Biochemist: We have an Rv3235 family protein from Demequina, possibly a single domain of it, and a nanobody, each numbered sequentially along its chain.

The target: MSAAALTGVSLTAPAVRHSGKQLGNPAPLACTVAKAVVEAILGGPDLTPVHRWLEPELRKKLERQRSLAKRAGQTGGQVRVLRSRVDRIDAFTSEVAIVVATPARTRAVAMRMEVAHGRWITTLLDLI

The starting nanobody: EVQLVESGGGLVQAGGSLRLSCVASGITIEDSIMAWYRQPPGNERDWVATIEDDYADYADSVKGRFTVSRDNAKNTLYLQMNSLEPEDTATYYCWDLLNDIWGQGTLVTVSS

Folding the sequences together gives this model.
């Protein structure tokens, strides 16, 4: 039985309260996280140093990508952040575009950062 | 000119203690997320501890033995290392996570 077949009309959902404190510009944190993530998925060090700022399921996906790269013989490489651009969607959500230089070529990282428990958390990250 | 300079490393017997310092210039550590890493001889760099505002977090291997702290007036990050073991032998680095700046490291050698 599918979950959709079981649901009746949802009259109201309890309001989800955000933390009362708005956070500042996420770009410095996002750049550091992006650098660590790109280095990891190229076969570099794991994501432990930045785990606090990654949504848990995203972190698992990225660590799986890292594991595959390491098994393919990749040993990482230095990644440099060249520039970033922040689009603040609302008080609790920002999207950050980050340009990174990798050993192979310049790449783009698209991130979504959301406030949870008083800090920015990466909820989406694509390497383009 | 932004720099992080570690000091306080040296040779110590197992069971001993050391306090490492990381003095920052050109940036204010109070506004940042600071961390300690270490690189054992012949190995990759390992995370040790992170401090952000009121929160400190530690690698399992050092919990209960190491304490990260800071003195904002001196713009200095500390790592108090107690009950040292030979496996703690490494070059210790401080890292300013938000500015992505590393120090040059200080060597800690723990003899058995």
């Amino acid at each position: 039985m599918s979950a959709a077949a079981l649901t009746g009309v949802s009259l109201t959902a309890p309001a989800v309260r955000h933390s009362g404190k708005q956070l500042g510009n996420p770009a410095p944190l996002a750049c550091t996280v992006a650098k660590a993530v790109v280095e990891a998925i190229l076969g570099g060090p794991d994501l432990t140093p930045v785990h606090r700022w990654l949504e848990p399921e995203l972190r698992k996906k990225l660590e799986r990508q890292r594991s595959l790269a390491k098994r393919a013989g990749q040993t990482g490489g230095q990644v440099r952040v060249l520039r970033s651009r922040v689009d603040r969607i609302d008080a609790f959500t920002s999207e950050v575009a980050i340009v990174v230089a990798t050993p192979a070529r310049t790449r783009a990282v698209a991130m979504r950062m959301e406030v949870a428990h008083g800090r920015w958390i990466t909820t989406l990250l694509d390497l383009i | 000119e932004v720099q992080l300079v570690e000091s306080g490393g040296g040779l110590v017997q197992a069971g001993g203690s050391l306090r490492l310092s990381c003095v920052a210039s050109g940036i204010t550590i109070e506004d940042s997320i600071m961390a300690w890493y270490r690189q054992p001889p012949g190995n990759e760099r390992d995370w040790v501890a992170t401090i952000e505002d009121d929160y400190a977090d530690y690698a399992d291997s050092v919990k209960g033995r190491f304490t990260v702290s800071r003195d904002n007036a001196k713009n200095t990050l500390y790592l108090q290392m107690n009950s040292l073991e030979p496996e703690d032998t490494a070059t210790y680095y401080c890292w300013d996570l938000l500015n992505d700046i590393w120090g040059q490291g200080t060597l800690v050698t723990v003899s058995s």

How does it sit?

Structural biologist: It has no reliable placement on the target. All structures here are computed rather than measured, as is every verdict on whether an edit strengthens, weakens or maintains binding. Each variant is compared with the template, the best design so far.

Biochemist: What happens with D57L in the nanobody's CDR2 and L97Y in CDR3?

Structural biologist: Predicted affinity decreases. An acid becomes hydrophobic and a leucine becomes aromatic, but neither design docks convincingly, so contacts cannot explain the drop.

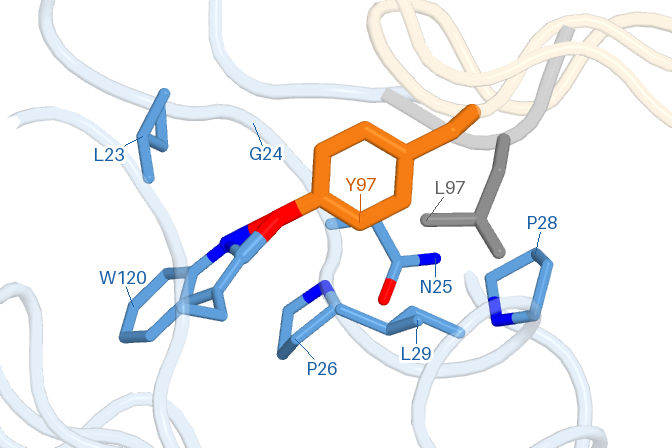
L97Y near target L23, P28, L29 and W120, with the old binder superposed on the new pose, the old side chain gray, the new one orange and target residues blue. Only one of the repeated predictions is pictured each time, with dashes for its possible hydrogen bonds; the text follows the consensus of the predictions, so the two can differ.

Biochemist: How about L98F with D100Y, both in CDR3?

Structural biologist: That variant is predicted to bind worse. The loop gains aromatic rings and loses a charge, and its position remains uncertain.

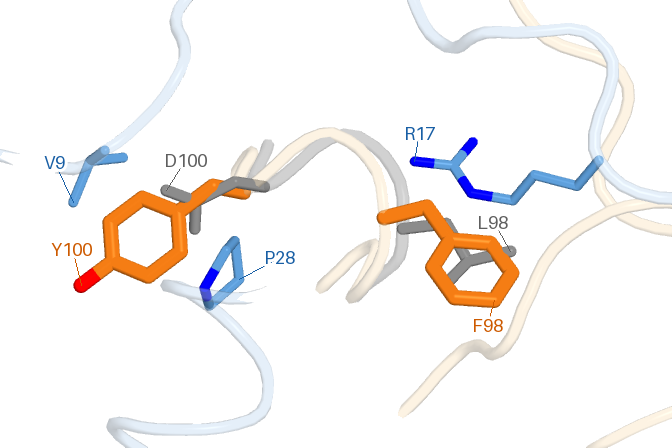
L98F and D100Y with target V9, R17 and P28, the old binder superposed on the new pose.

Biochemist: And Y55F in CDR2?

Structural biologist: It underperforms in silico. Only the tyrosine's hydroxyl is removed, and without a dependable pose I cannot assign that group a partner.

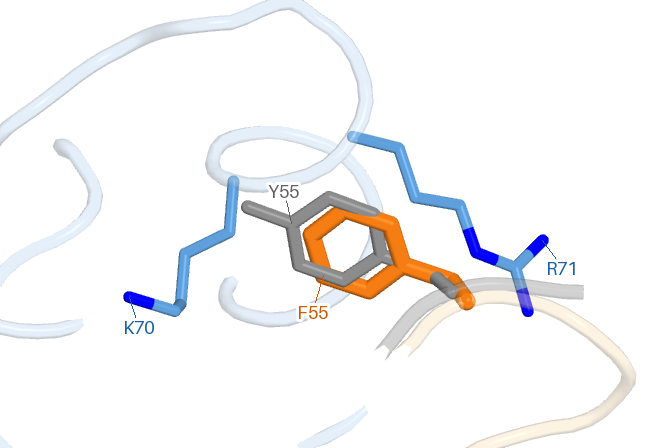
Y55F with target K70 and R71, the old binder overlaid on the new pose.

Biochemist: What does I33T do in CDR1?

Structural biologist: It lowers predicted affinity. Threonine keeps the branching but is smaller and more polar, and no trustworthy interface emerges.

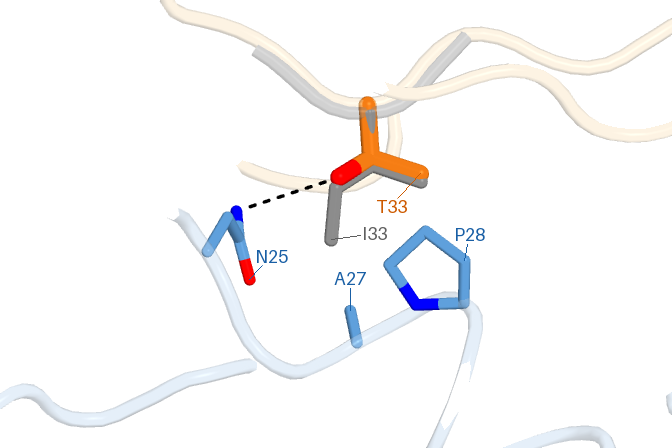
I33T with target N25, A27 and P28, the old binder overlaid on the new pose.

Biochemist: Suppose I33T comes with L98Y in CDR3?

Structural biologist: The pair is also predicted to bind worse than the template. Both positions gain a hydroxyl, but the placement is still too uncertain to say why that costs anything.

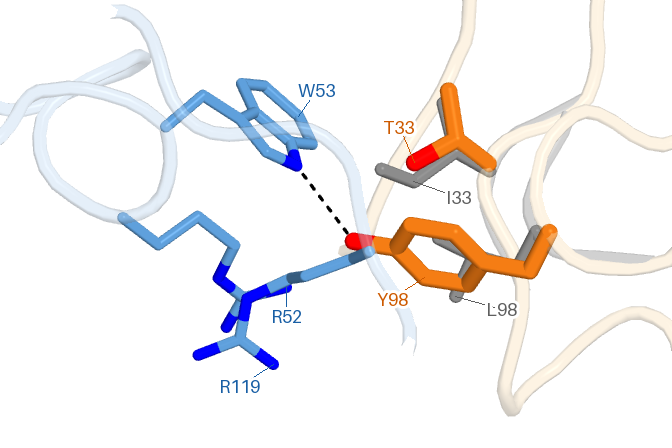
L98Y and I33T with target R52, W53 and R119, the old binder superposed on the new pose.

Biochemist: What about L98M and D100N in CDR3?

Structural biologist: Predicted affinity goes down. A more flexible hydrophobe and a neutral amide leave the docking unresolved. The starting design remains the template.

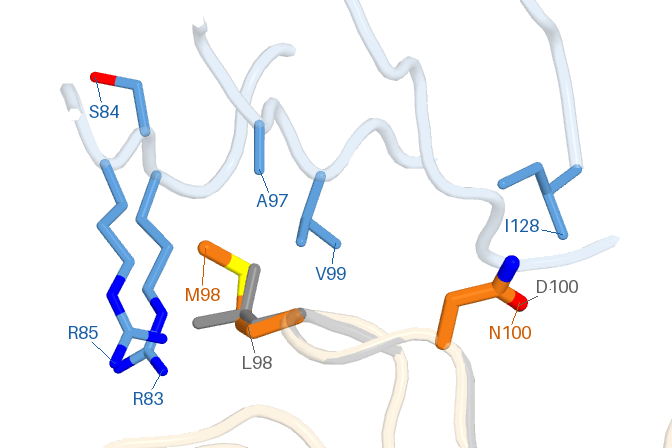
L98M and D100N with target R83, R85, V99 and I128, the old binder overlaid on the new pose.

Biochemist: And Y55D in CDR2?

Structural biologist: Predicted affinity increases sharply, and a well-defined pose appears. Where tyrosine had no identifiable partner, the nanobody's D55 forms salt bridges with target R52 and R119 and lies against R119. A carboxylate suits these positively charged arginines, and probably anchors the loop in a way that neither tyrosine nor phenylalanine does. This variant becomes the template.

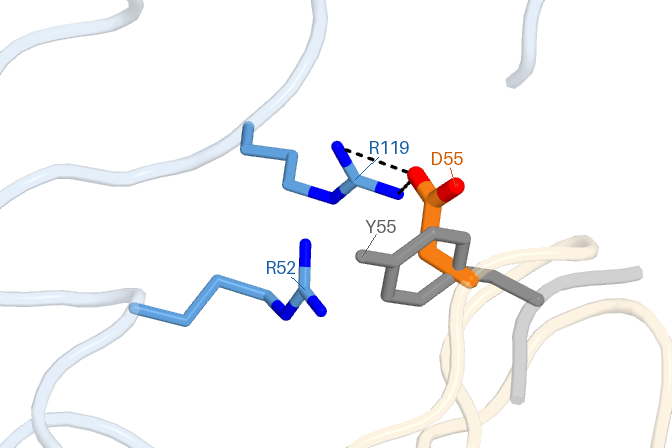
Y55D with target R52 and R119.

Biochemist: On that template, what comes of I33L in CDR1 with L97I in CDR3?

Structural biologist: The variant is predicted to bind far worse. In the template, I33 rests on target L29 and W53, while L97 rests on those and on T32, making a largely hydrophobic patch. The edits merely exchange isomers, yet the pose becomes unreliable. Shape seems to matter, though this pair cannot apportion the loss.

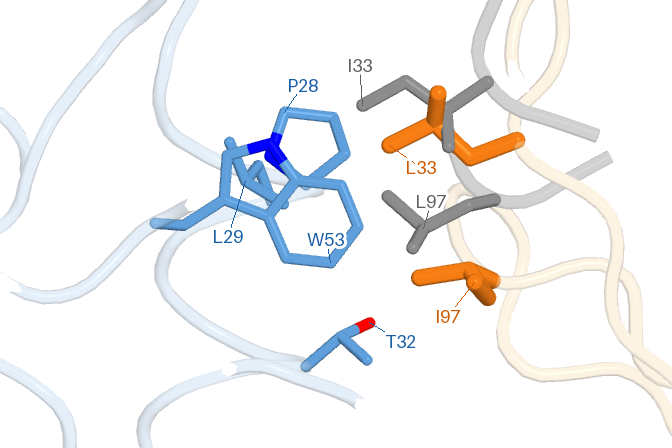
L97I and I33L with target P28, L29, T32 and W53.

Biochemist: How does L98Y fare alone in CDR3?

Structural biologist: It underperforms the template in silico. Leucine only grazes target P28 and L29, and tyrosine does the same. The ring finds no additional packing, but these contacts don't account for the decline.

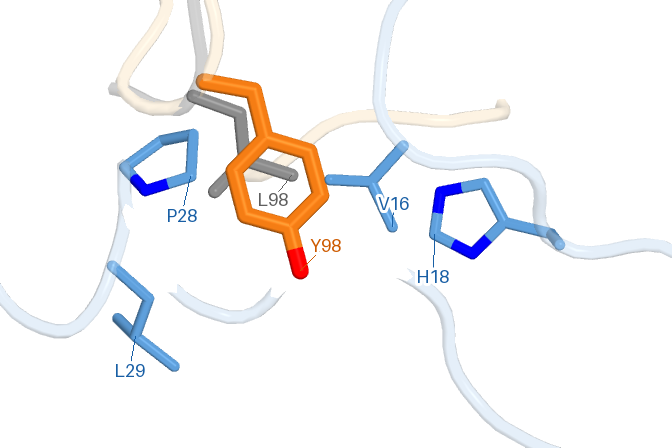
L98Y with target V16, H18, P28 and L29, the old binder superposed on the new pose.

Biochemist: What about I33W in CDR1 with W95Y at the start of CDR3?

Structural biologist: Predicted affinity falls steeply. The template has I33 against target L29 and W53, and W95 against target T32, whereas the variant has no dependable placement. Tryptophan could crowd the first site, or tyrosine could underfill the second.

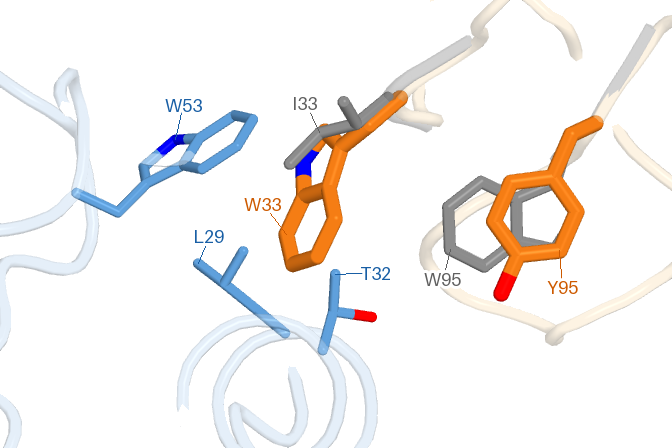
I33W and W95Y with target L29, T32 and W53, the variant superposed on the earlier pose.

Biochemist: And D57S in CDR2?

Structural biologist: Much worse binding is predicted. The nanobody's D57 packs against target H51, hydrogen bonds to it and makes a salt bridge with target R52. Serine is shorter and uncharged, and with it the pose is no longer credible. I infer that this second acid helps hold the template in place.

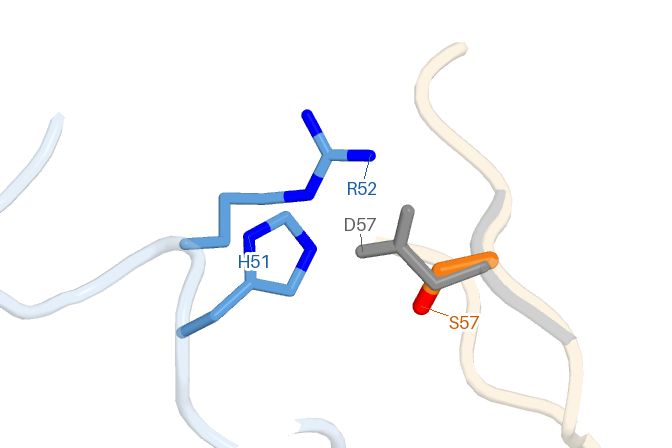
D57S with target H51 and R52, the variant overlaid on the earlier pose.

Biochemist: What do D55Q and A56E do together in CDR2?

Structural biologist: They underperform by a wide margin in silico. D55 pairs with target R52 and R119, while A56 just brushes R52. The edits move the negative charge one position along and onto a longer side chain, and the defined pose is lost. The charge may need precise placement, although the glutamate could be harmful in itself.

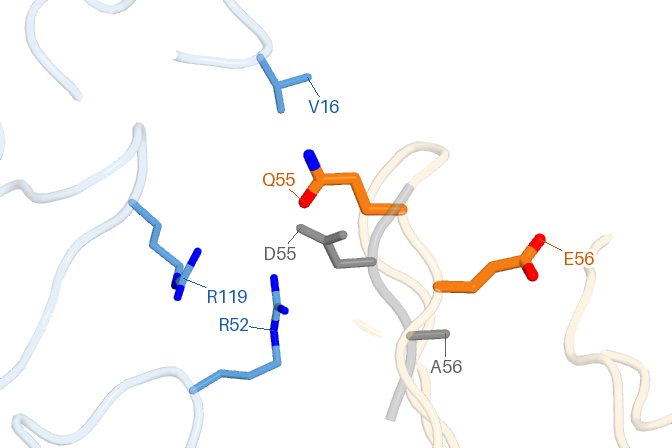
D55Q and A56E with target V16, R52 and R119.

Biochemist: How about I33L in CDR1 with T50L in CDR2?

Structural biologist: There is a large decrease in predicted affinity. The template's I33 and T50 both touch target W53, and I33 also meets L29. With leucines there, no convincing pose remains. Added bulk at 50 might crowd the tryptophan, but this variant doesn't isolate that effect.

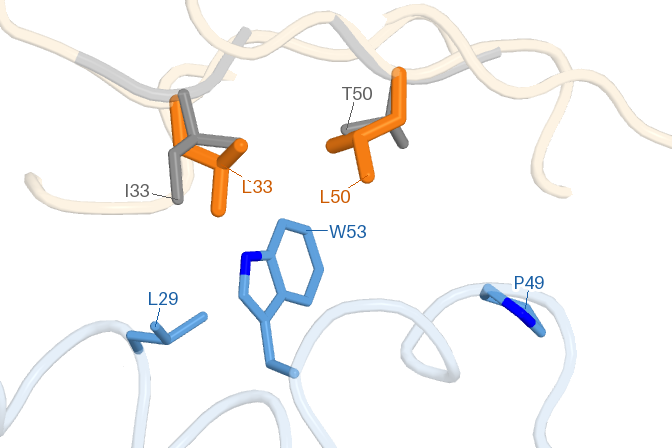
I33L and T50L with target L29, P49 and W53, the variant superposed on the earlier pose.

Biochemist: And I33L by itself?

Structural biologist: It too is predicted to bind far worse. The isoleucine's packing against target L29 and W53 gives way to an uncertain placement. Leucine is similarly hydrophobic but branches farther from the backbone, so the site appears to favor isoleucine's shape. This edit could suffice to explain both pairs containing it, leaving L97I and T50L unjudged.

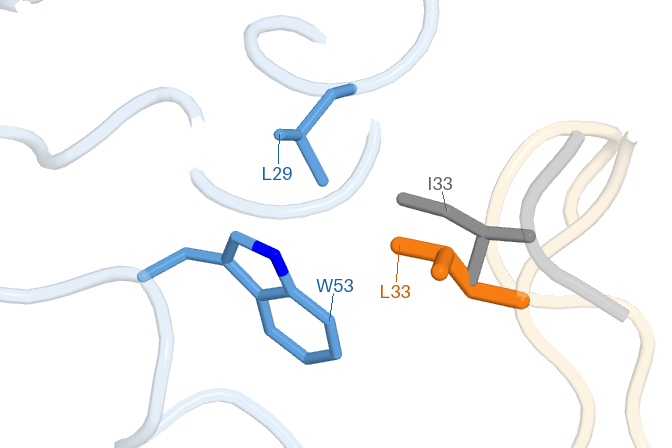
I33L with target L29 and W53.

Biochemist: What happens with L97D in CDR3?

Structural biologist: Predicted affinity drops heavily. Leucine covers target L29, T32 and W53, and with aspartate the nanobody has no settled position. A carboxylate there would probably shed water without finding a positive partner, unlike one beside the arginines.

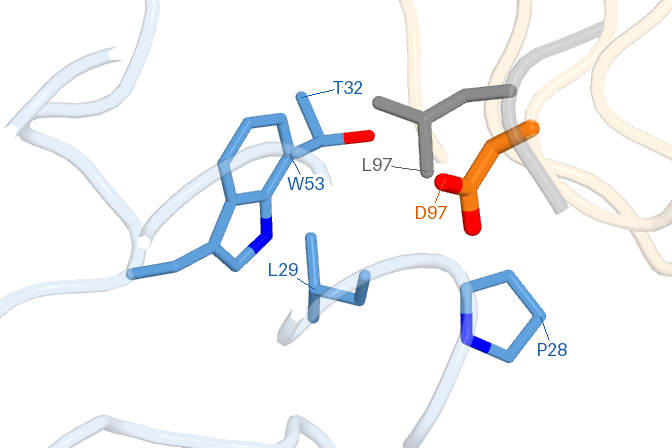
L97D with target P28, L29, T32 and W53, the variant overlaid on the earlier pose.

Biochemist: And D57Y in CDR2 with L98N in CDR3?

Structural biologist: The variant greatly underperforms in silico. D57 engages target H51 and R52, L98 skims target P28 and L29, and neither replacement can be placed with confidence. Given D57S, losing the acid is a plausible cause, though asparagine may contribute. The template still carries only Y55D.

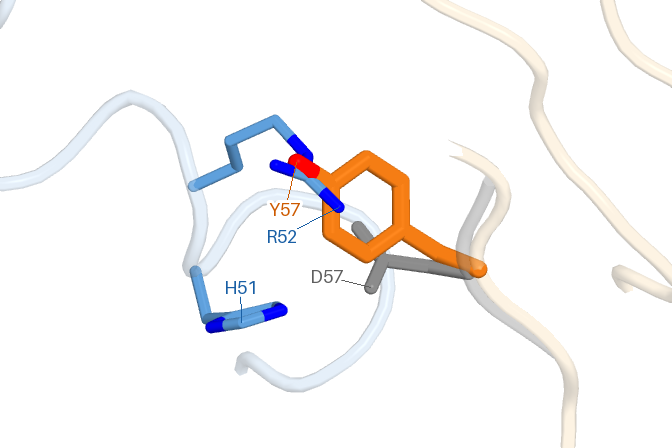
D57Y with target H51 and R52, the variant superposed on the earlier pose.

Biochemist: What about E52S in CDR2 with L98S in CDR3?

Structural biologist: That variant is predicted to bind far better, and both edits are kept. The nanobody's E52 hydrogen bonds to target W53 and meets target R119 through packing, a salt bridge and a backbone hydrogen bond. S52 simply lies against W53. At 98, the leucine's glancing touch on target P28 and L29 is replaced by a serine hydrogen bond to target T32.

The pose shifts as well. The nanobody's D31 now packs against target P28, I33 reaches T32, and T50 hydrogen bonds to the backbone of P49. Meanwhile I33 leaves W53, L97 leaves L29, and D57 loses its salt bridge with R52. Smaller side chains may let the nanobody settle into a closer fit that outweighs the lost salt bridges, but neither edit can be credited alone.

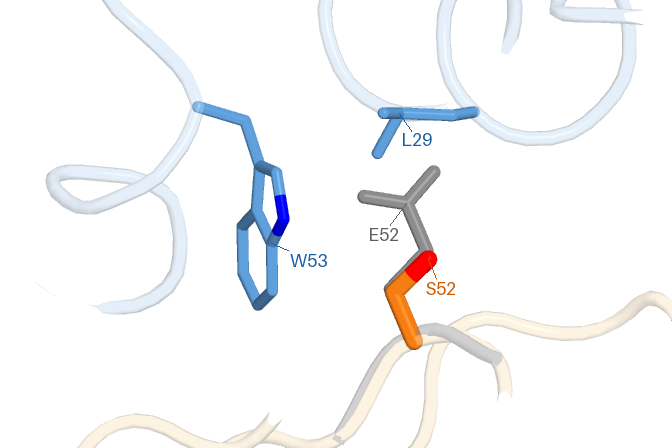
E52S with target L29 and W53, the old binder superposed on the new pose.

Biochemist: Which design is best overall?

Structural biologist: The one with E52S, Y55D and L98S. Its predicted affinity is far above that of the starting design, and its interface is modelled with confidence.

Its sequence: EVQLVESGGGLVQAGGSLRLSCVASGITIEDSIMAWYRQPPGNERDWVATISDDDADYADSVKGRFTVSRDNAKNTLYLQMNSLEPEDTATYYCWDLSNDIWGQGTLVTVSS

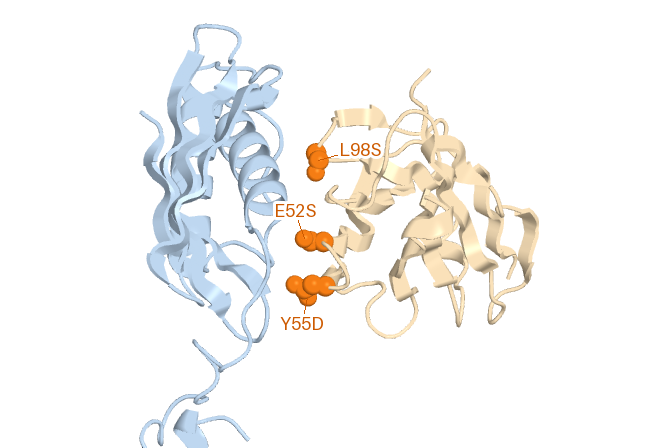
The whole final complex, with the target pale blue, the binder pale orange and side chains that differ from the start as orange spheres.

Biochemist: So what does this target want from a binder?

Structural biologist: The predictions favor a short acid at nanobody position 55. In the final model D55 forms a salt bridge with target R52, hydrogen bonds to W53 and packs against both and R119. The nanobody's A56 adds a backbone hydrogen bond to R52, and D57 rests against it. Aspartate at 57 is worth keeping, though the evidence comes from before the shift.

They also favor closely fitted nonpolar contacts: isoleucine at 33 against target L29 and T32 on a helix, leucine at 97 against target P49, and framework W47 against target T48 and P49. Small hydroxyl side chains complete the fit, with T50 on target P49 and W53 and, as a pair, S52 on W53 and S98 bonded to T32. The nanobody's D100 hydrogen bonds to target Q78 but lies near the like-charged E39, a possible liability that no variant tests in this pose.

The predictions argue against aromatics at 55, removing the acid at 57, a negative charge at 97, tyrosine at 98, and even so mild an exchange as leucine for isoleucine at 33.